User: The target is an RTX toxin-activating lysine-acyltransferase from Pseudomonadota.

Target sequence: MTSGQTAGKGSADVGVDASTFGSALGQAVWLMTMDKRYRDLPIREIERIVATPIFLRQFKIYSKGKSPVAFLSWAQVTDAVKAKVEVGTPLELKDWRSGETVVVVDCVSPFNSREVFMEKFLKTAADTSEGATQRGGARSAD

Starting minibinder: NATQAELFAWAFRNYGRISRRLGSSPRLRRLFDRLLRRNGIDPSAARRPDTIMAAYMRMSLDDKRRFRRAFLQ

A model of the two together, with the target as the first chain:
Amino acid sequence: MTSGQTAGKGSADVGVDASTFGSALGQAVWLMTMDKRYRDLPIREIERIVATPIFLRQFKIYSKGKSPVAFLSWAQVTDAVKAKVEVGTPLELKDWRSGETVVVVDCVSPFNSREVFMEKFLKTAADTSEGATQRGGARSAD
Amino acid sequence: NATQAELFAWAFRNYGRISRRLGSSPRLRRLFDRLLRRNGIDPSAARRPDTIMAAYMRMSLDDKRRFRRAFLQ
């Protein structure tokens, strides 16, 4: 399983380097081109959907073998910001670390239902037993 | 004038230095915050190295150039 860096651990002293940023960005954008929910968005949306979570290290890239199959971003938020995610209102930068509740913000999943990867993510977050509250916004559609 | 590519590379090379200088230079911090507001970004969102980078990359080309010039003084 190949995944991007996990952000939100409290330390940001070591940033993602330019090569790693470019690789993660390229994989995410490539997946977006194949996902009907994302493929027709203006290219400027890549900044908020992909670049921001990569800079914050609040994303995962799921792979099958060496091939990326999903890009997922997450945030730790208040109830007010969780409501923004649920209705699709774009997050401001300050929203991504506004609170304690972990929510999936975007899940680009052109080959499988997004619930597959959202459930994987939520299970991992629950196993670390901190802030794993995904019932309202990013709830998997079993 | 610095290009987008040069500003991108500069920001990555100086990732930690930008954050440290903002912590130690009230003048540079005030400029950065003013530029953030011009770009619709709440300055309170950009207080750690990773959020500072995310915020800087959202600035217009001209504001990125302005900040880099002040940083290099």

Reply: Every structure and binding outcome here comes from computation rather than measurement.

User: Do P49K and M57L in the binder compromise binding relative to the start?

Reply: Yes, predicted binding falls sharply, so the start remains the incumbent. In the binder's helix 3, P49 grazes target A12 and D13, while M57 rests against target F55. The variant has no reliable pose, and neither mutation can be blamed alone.

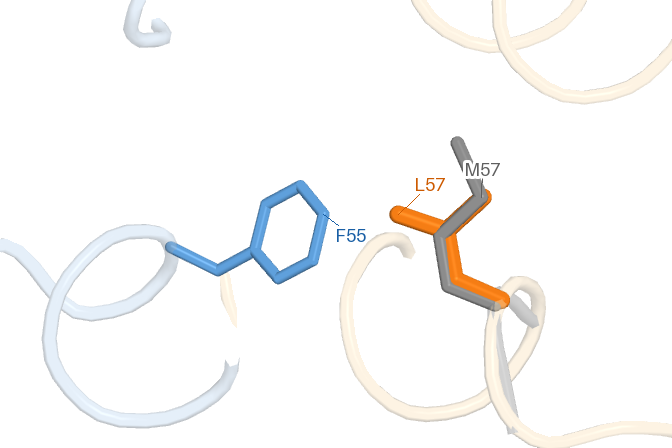
M57L is overlaid on the earlier pose near target F55, with the old side chain gray, the new one orange and target residues blue. Throughout, dashed lines are the polar contacts of just the one model drawn; only those that persist from model to model count as bonds in the text.

User: Is M57F in the binder worth it?

Reply: Probably, yes. A gain in binding is predicted, and this becomes the incumbent. Both side chains contact target F55, but an aromatic ring plausibly fits against that phenylalanine better than flexible methionine does.

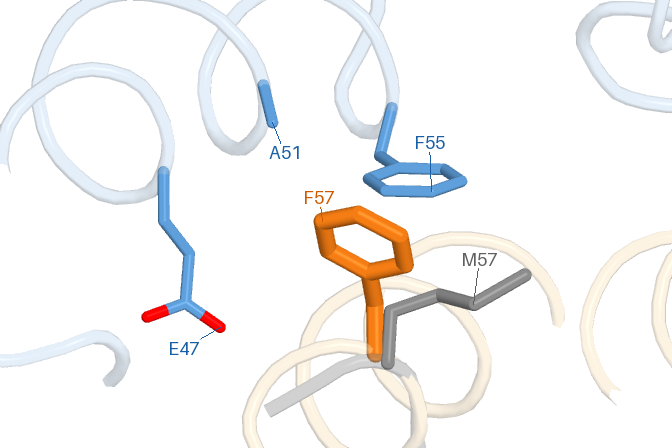
M57F is shown with target E47, A51 and F55.

User: Do F12D and F57L make the binder bind the target better?

Reply: No, it is predicted to bind far worse. F12, in the binder's helix 1, nestles among target V16, D17, A18, F21 and F55. Aspartate brings charge to that largely nonpolar patch, while F57L removes another ring facing target F55. Either could explain why no dependable pose emerges.

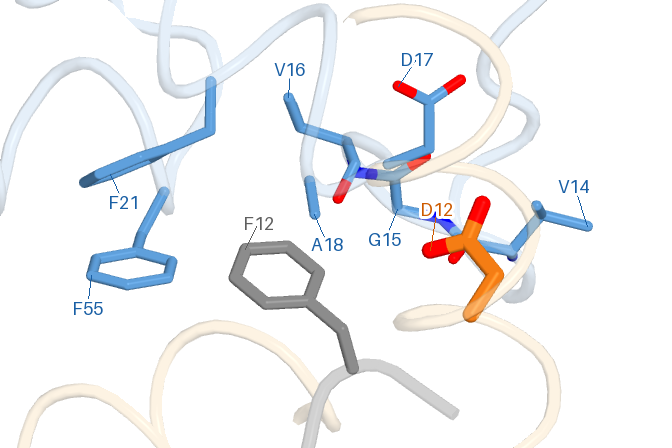
F12D is overlaid on the earlier pose among target V16, D17, A18, F21 and F55.

User: Do Y15I and P49I compromise binding relative to the incumbent?

Reply: Yes, modelled binding drops steeply. Binder Y15 lies against target G15, and binder P49 only brushes target D13. The isoleucines cannot be placed with confidence, and those modest original contacts don't explain so large a loss.

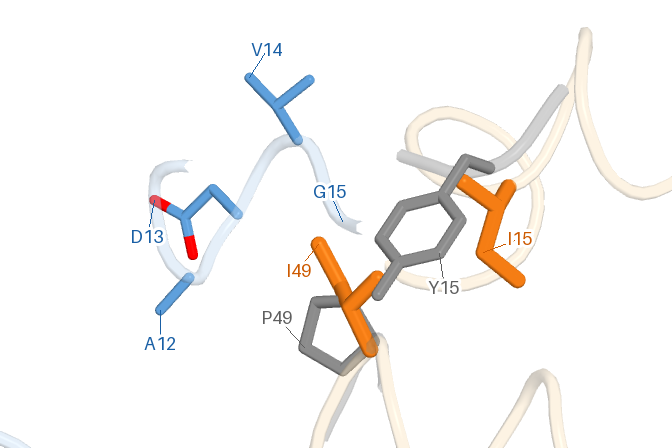
Y15I and P49I are overlaid on the earlier pose beside target A12 through G15.

User: What about A55R with F57S for the binder? Worth it?

Reply: Probably not; binding is predicted to fall a long way. A55R puts a long, charged side chain where alanine just reaches target L93, and F57S removes the ring against target F55. Lost nonpolar packing is a plausible cause, but the pose is uncertain and the effects aren't separated.

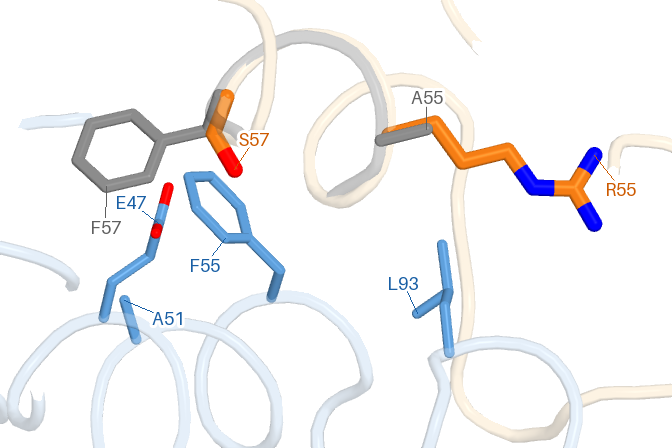
F57S and A55R are overlaid on the earlier pose near target F55 and L93.

User: Does Y15Q make the binder bind better?

Reply: Yes, predicted binding goes up, and Y15Q joins M57F in the incumbent. Glutamine keeps the contact with target G15 and adds hydrogen bonds to the backbone of target G15 and V16. Its amide seems well suited to this loop's available backbone groups. Binder P49 also gains contact with target V14.

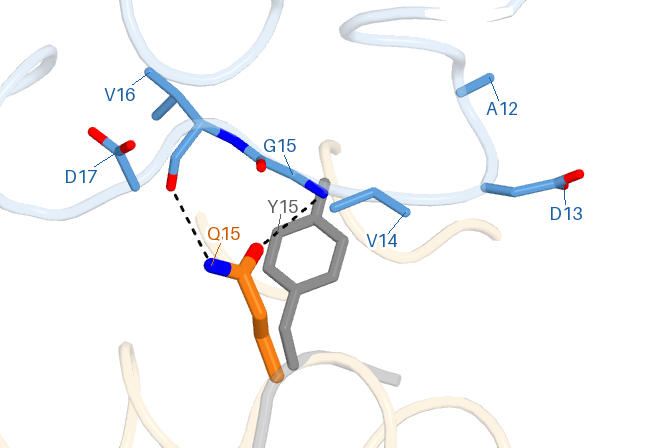
Y15Q is shown beside target A12 through D17.

User: Does D50G compromise binding?

Reply: Yes, computed binding weakens, so D50 stays. This binder helix 3 aspartate contacts target L56 and forms a salt bridge with target R97. Glycine loses the bridge and only skims target F55 and L56. The hydrogen bond from binder Q15 to target G15 also goes, as does binder P49's contact with target V14, suggesting a wider loosening.

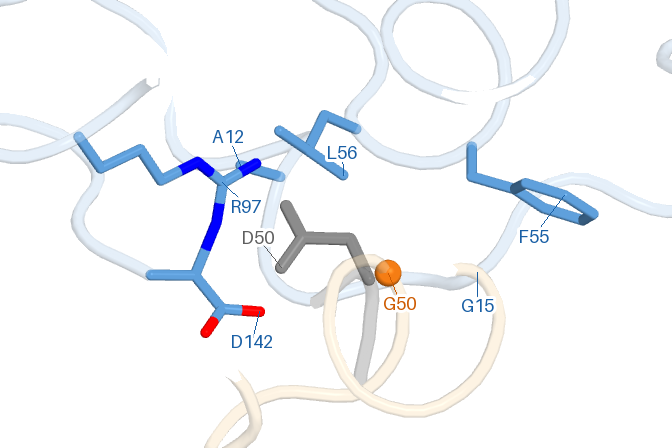
D50G is shown with target F55, L56 and R97.

User: Are A2P and T51E worth making in the binder?

Reply: Probably, yes. Binding is predicted to improve, and both enter the incumbent. Binder E51 keeps threonine's contact with target L56 and adds packing and a salt bridge with target R97. Binder D50 also gains a bridge to target R57. Binder position 2, in a loop, has no steady target contact before or after, so charge pairing is the likelier cause, though no variant isolates it.

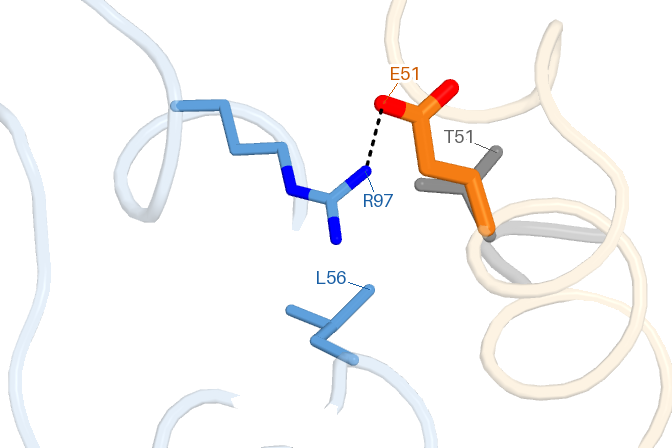
T51E is shown with target L56 and R97.

User: Do E51R and A54L make the binder bind better?

Reply: No, much weaker binding is expected, with no trustworthy pose. E51R turns a salt-bridge partner of target R97 into a like charge. A54L adds bulk where the binder's helix 3 meets target F55 and L93. Repulsion, crowding or both could be responsible.

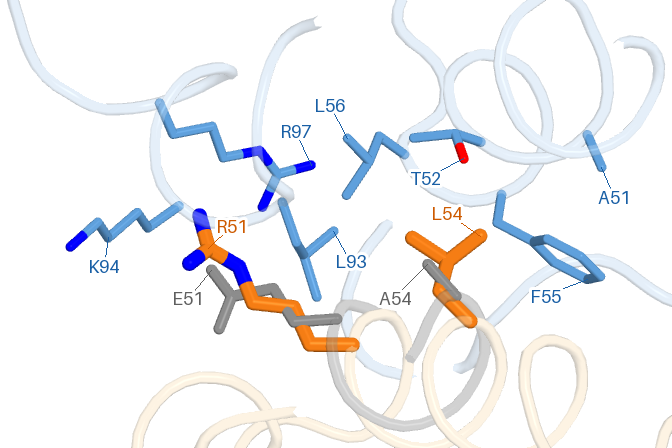
A54L and E51R are shown with target F55, L56, L93 and R97.

User: Do F8M and A54R compromise binding relative to the incumbent?

Reply: Yes, the predicted loss is large. F8M removes the binder's helix 1 ring that meets target F21, and A54R brings bulk and charge toward target F55 and L93. Both may suit these nonpolar partners poorly, but the new contacts can't be established.

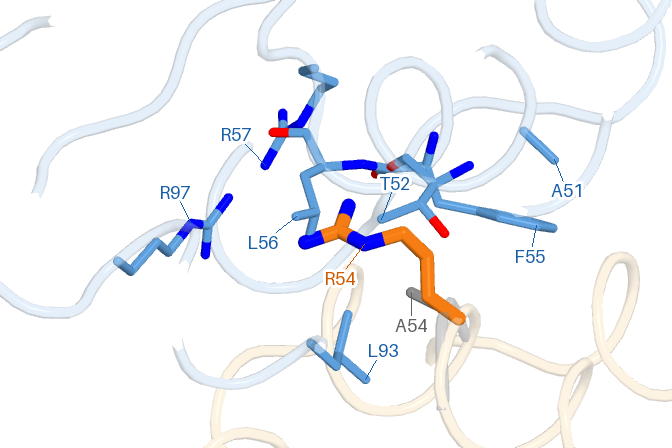
A54R is overlaid on the earlier pose near target F55, L56 and L93.

User: How about F12V with E51Q for the binder? Worth it?

Reply: Probably not; binding is predicted to drop heavily. Valine offers less surface than binder F12 to the patch around target F21 and F55, and glutamine lacks the charge that pairs binder E51 with target R97. With two mutations and no settled pose, their shares are unknown.

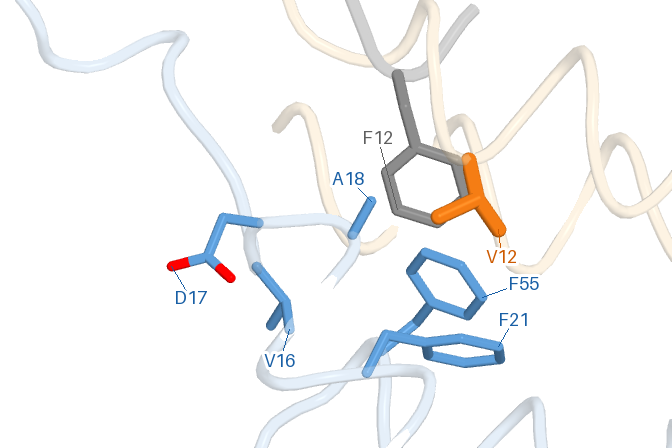
F12V is shown with target V16, D17, A18, F21 and F55.

User: Does F57L alone make the binder bind better?

Reply: No, modelled binding is far worse. Leucine still touches target F55, but binder E51 loses contact with target L56. Being hydrophobic is apparently not enough here: the flat ring may seat helix 3 in a way that branched leucine cannot.

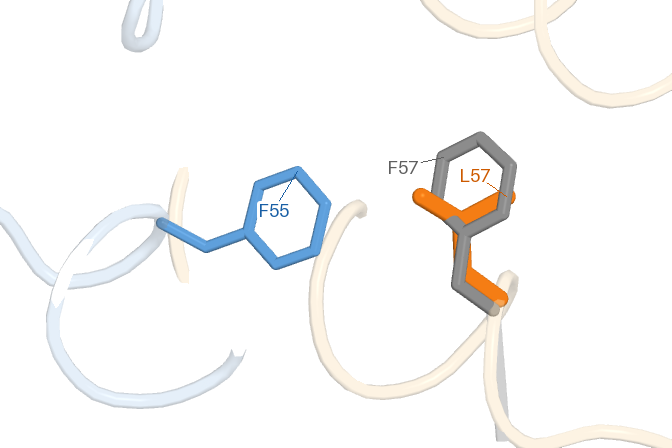
F57L is shown beside target F55.

User: Does A54S compromise binding?

Reply: Yes, severely, according to the prediction. Binder A54 sets its methyl group against target F55 and L93, whereas the serine variant finds no convincing pose. Serine is only a little larger, so burying its hydroxyl among nonpolar groups may be the problem.

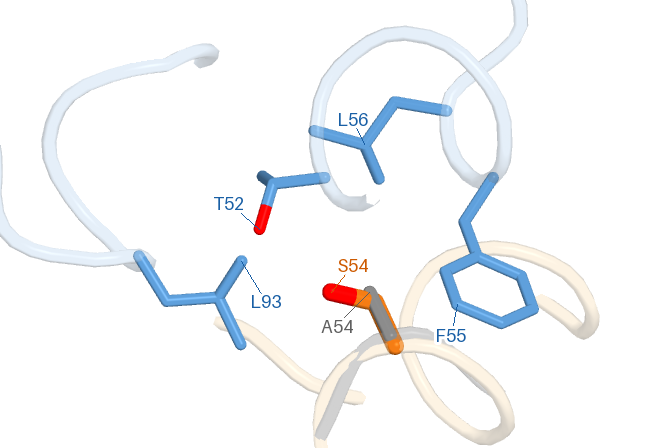
A54S is overlaid on the earlier pose near target T52, F55, L56 and L93.

User: Would I41F be worth it for the binder?

Reply: Probably not; a large fall in binding is predicted. I41, in a binder loop, scarcely reaches target L93. Phenylalanine makes fuller contact, but binder A54 loses its own contact with that leucine. The ring may therefore displace more useful packing.

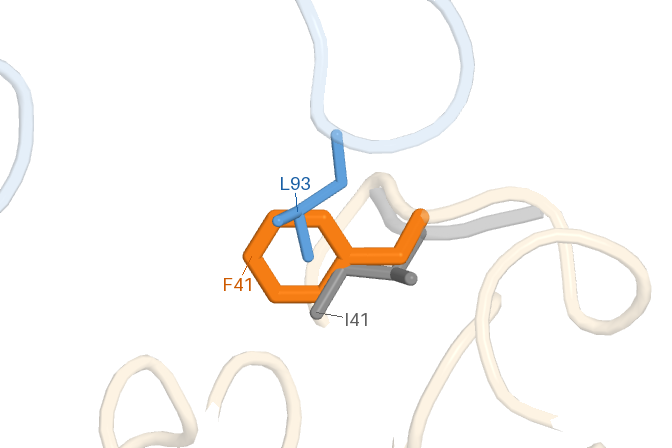
I41F is shown beside target L93.

User: Do E51D and R58E make the binder bind better?

Reply: No, computed binding is much poorer, and the pose is unresolved. E51D keeps the charge but shortens the reach toward target R97. R58E, also in helix 3, replaces the arginine that hydrogen-bonds to target T52 with an opposite charge. Either might account for the loss.

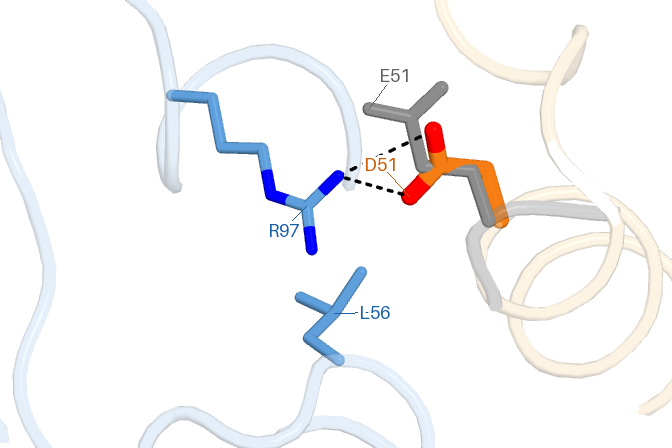
E51D is shown with target L56 and R97.

User: Does A54F compromise binding relative to the incumbent?

Reply: Yes, predicted binding suffers greatly, with no reliable placement. Alanine's space against target F55 and L93 probably cannot hold a ring. A snug, nonpolar site would also fit the serine, leucine and arginine results, although the latter two came with other mutations.

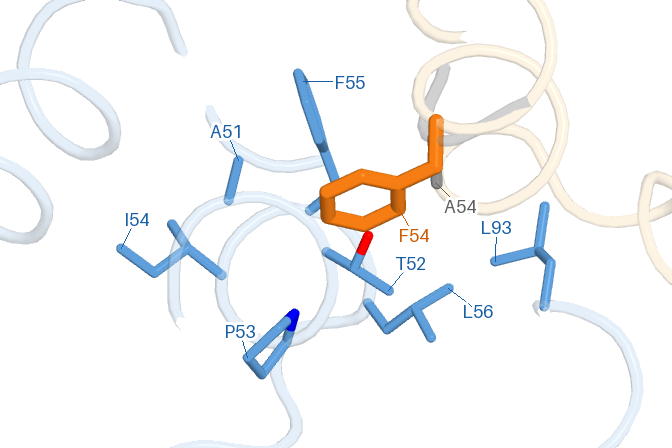
A54F is overlaid on the earlier pose near target F55, L56 and L93.

User: Which design ranks best overall?

Reply: The one carrying A2P, Y15Q, T51E and M57F. It is predicted to bind far better than the start, with a confidently modelled interface.

Final sequence: NPTQAELFAWAFRNQGRISRRLGSSPRLRRLFDRLLRRNGIDPSAARRPDEIMAAYFRMSLDDKRRFRRAFLQ

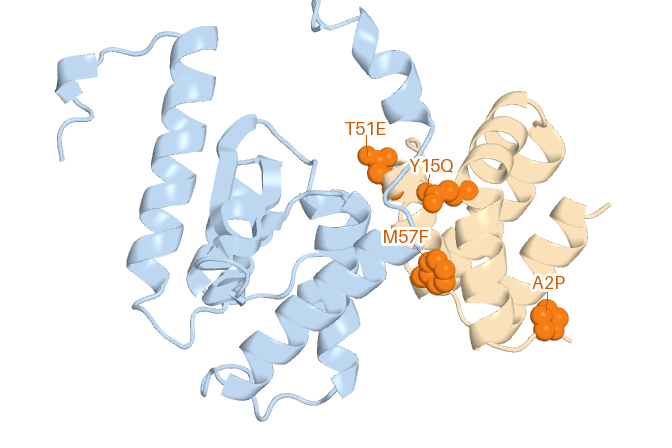
The final complex shows the target in pale blue and the binder in pale orange, with side chains that differ from the start as orange spheres.

User: What does this target want from a binder?

Reply: The predictions favor a nonpolar center: binder F8 and F12 against target F21, binder F12, M53 and F57 around target F55, and a small alanine at binder position 54 against target F55 and L93. Single mutations support binder A54 and F57, while the case for F8 and F12 rests on contacts and paired mutations.

Around that center, they favor binder Q15 for hydrogen bonding to the target's loop backbone, acidic binder D50 and E51 facing target R57 and R97, and, less certainly, binder R58 reaching target T52.

On the binder, they disfavor bulk or polarity at 54, leucine at 57, glycine at 50 and phenylalanine at 41. Paired mutations also caution against replacing P49, or shortening, neutralizing or reversing the charge of E51.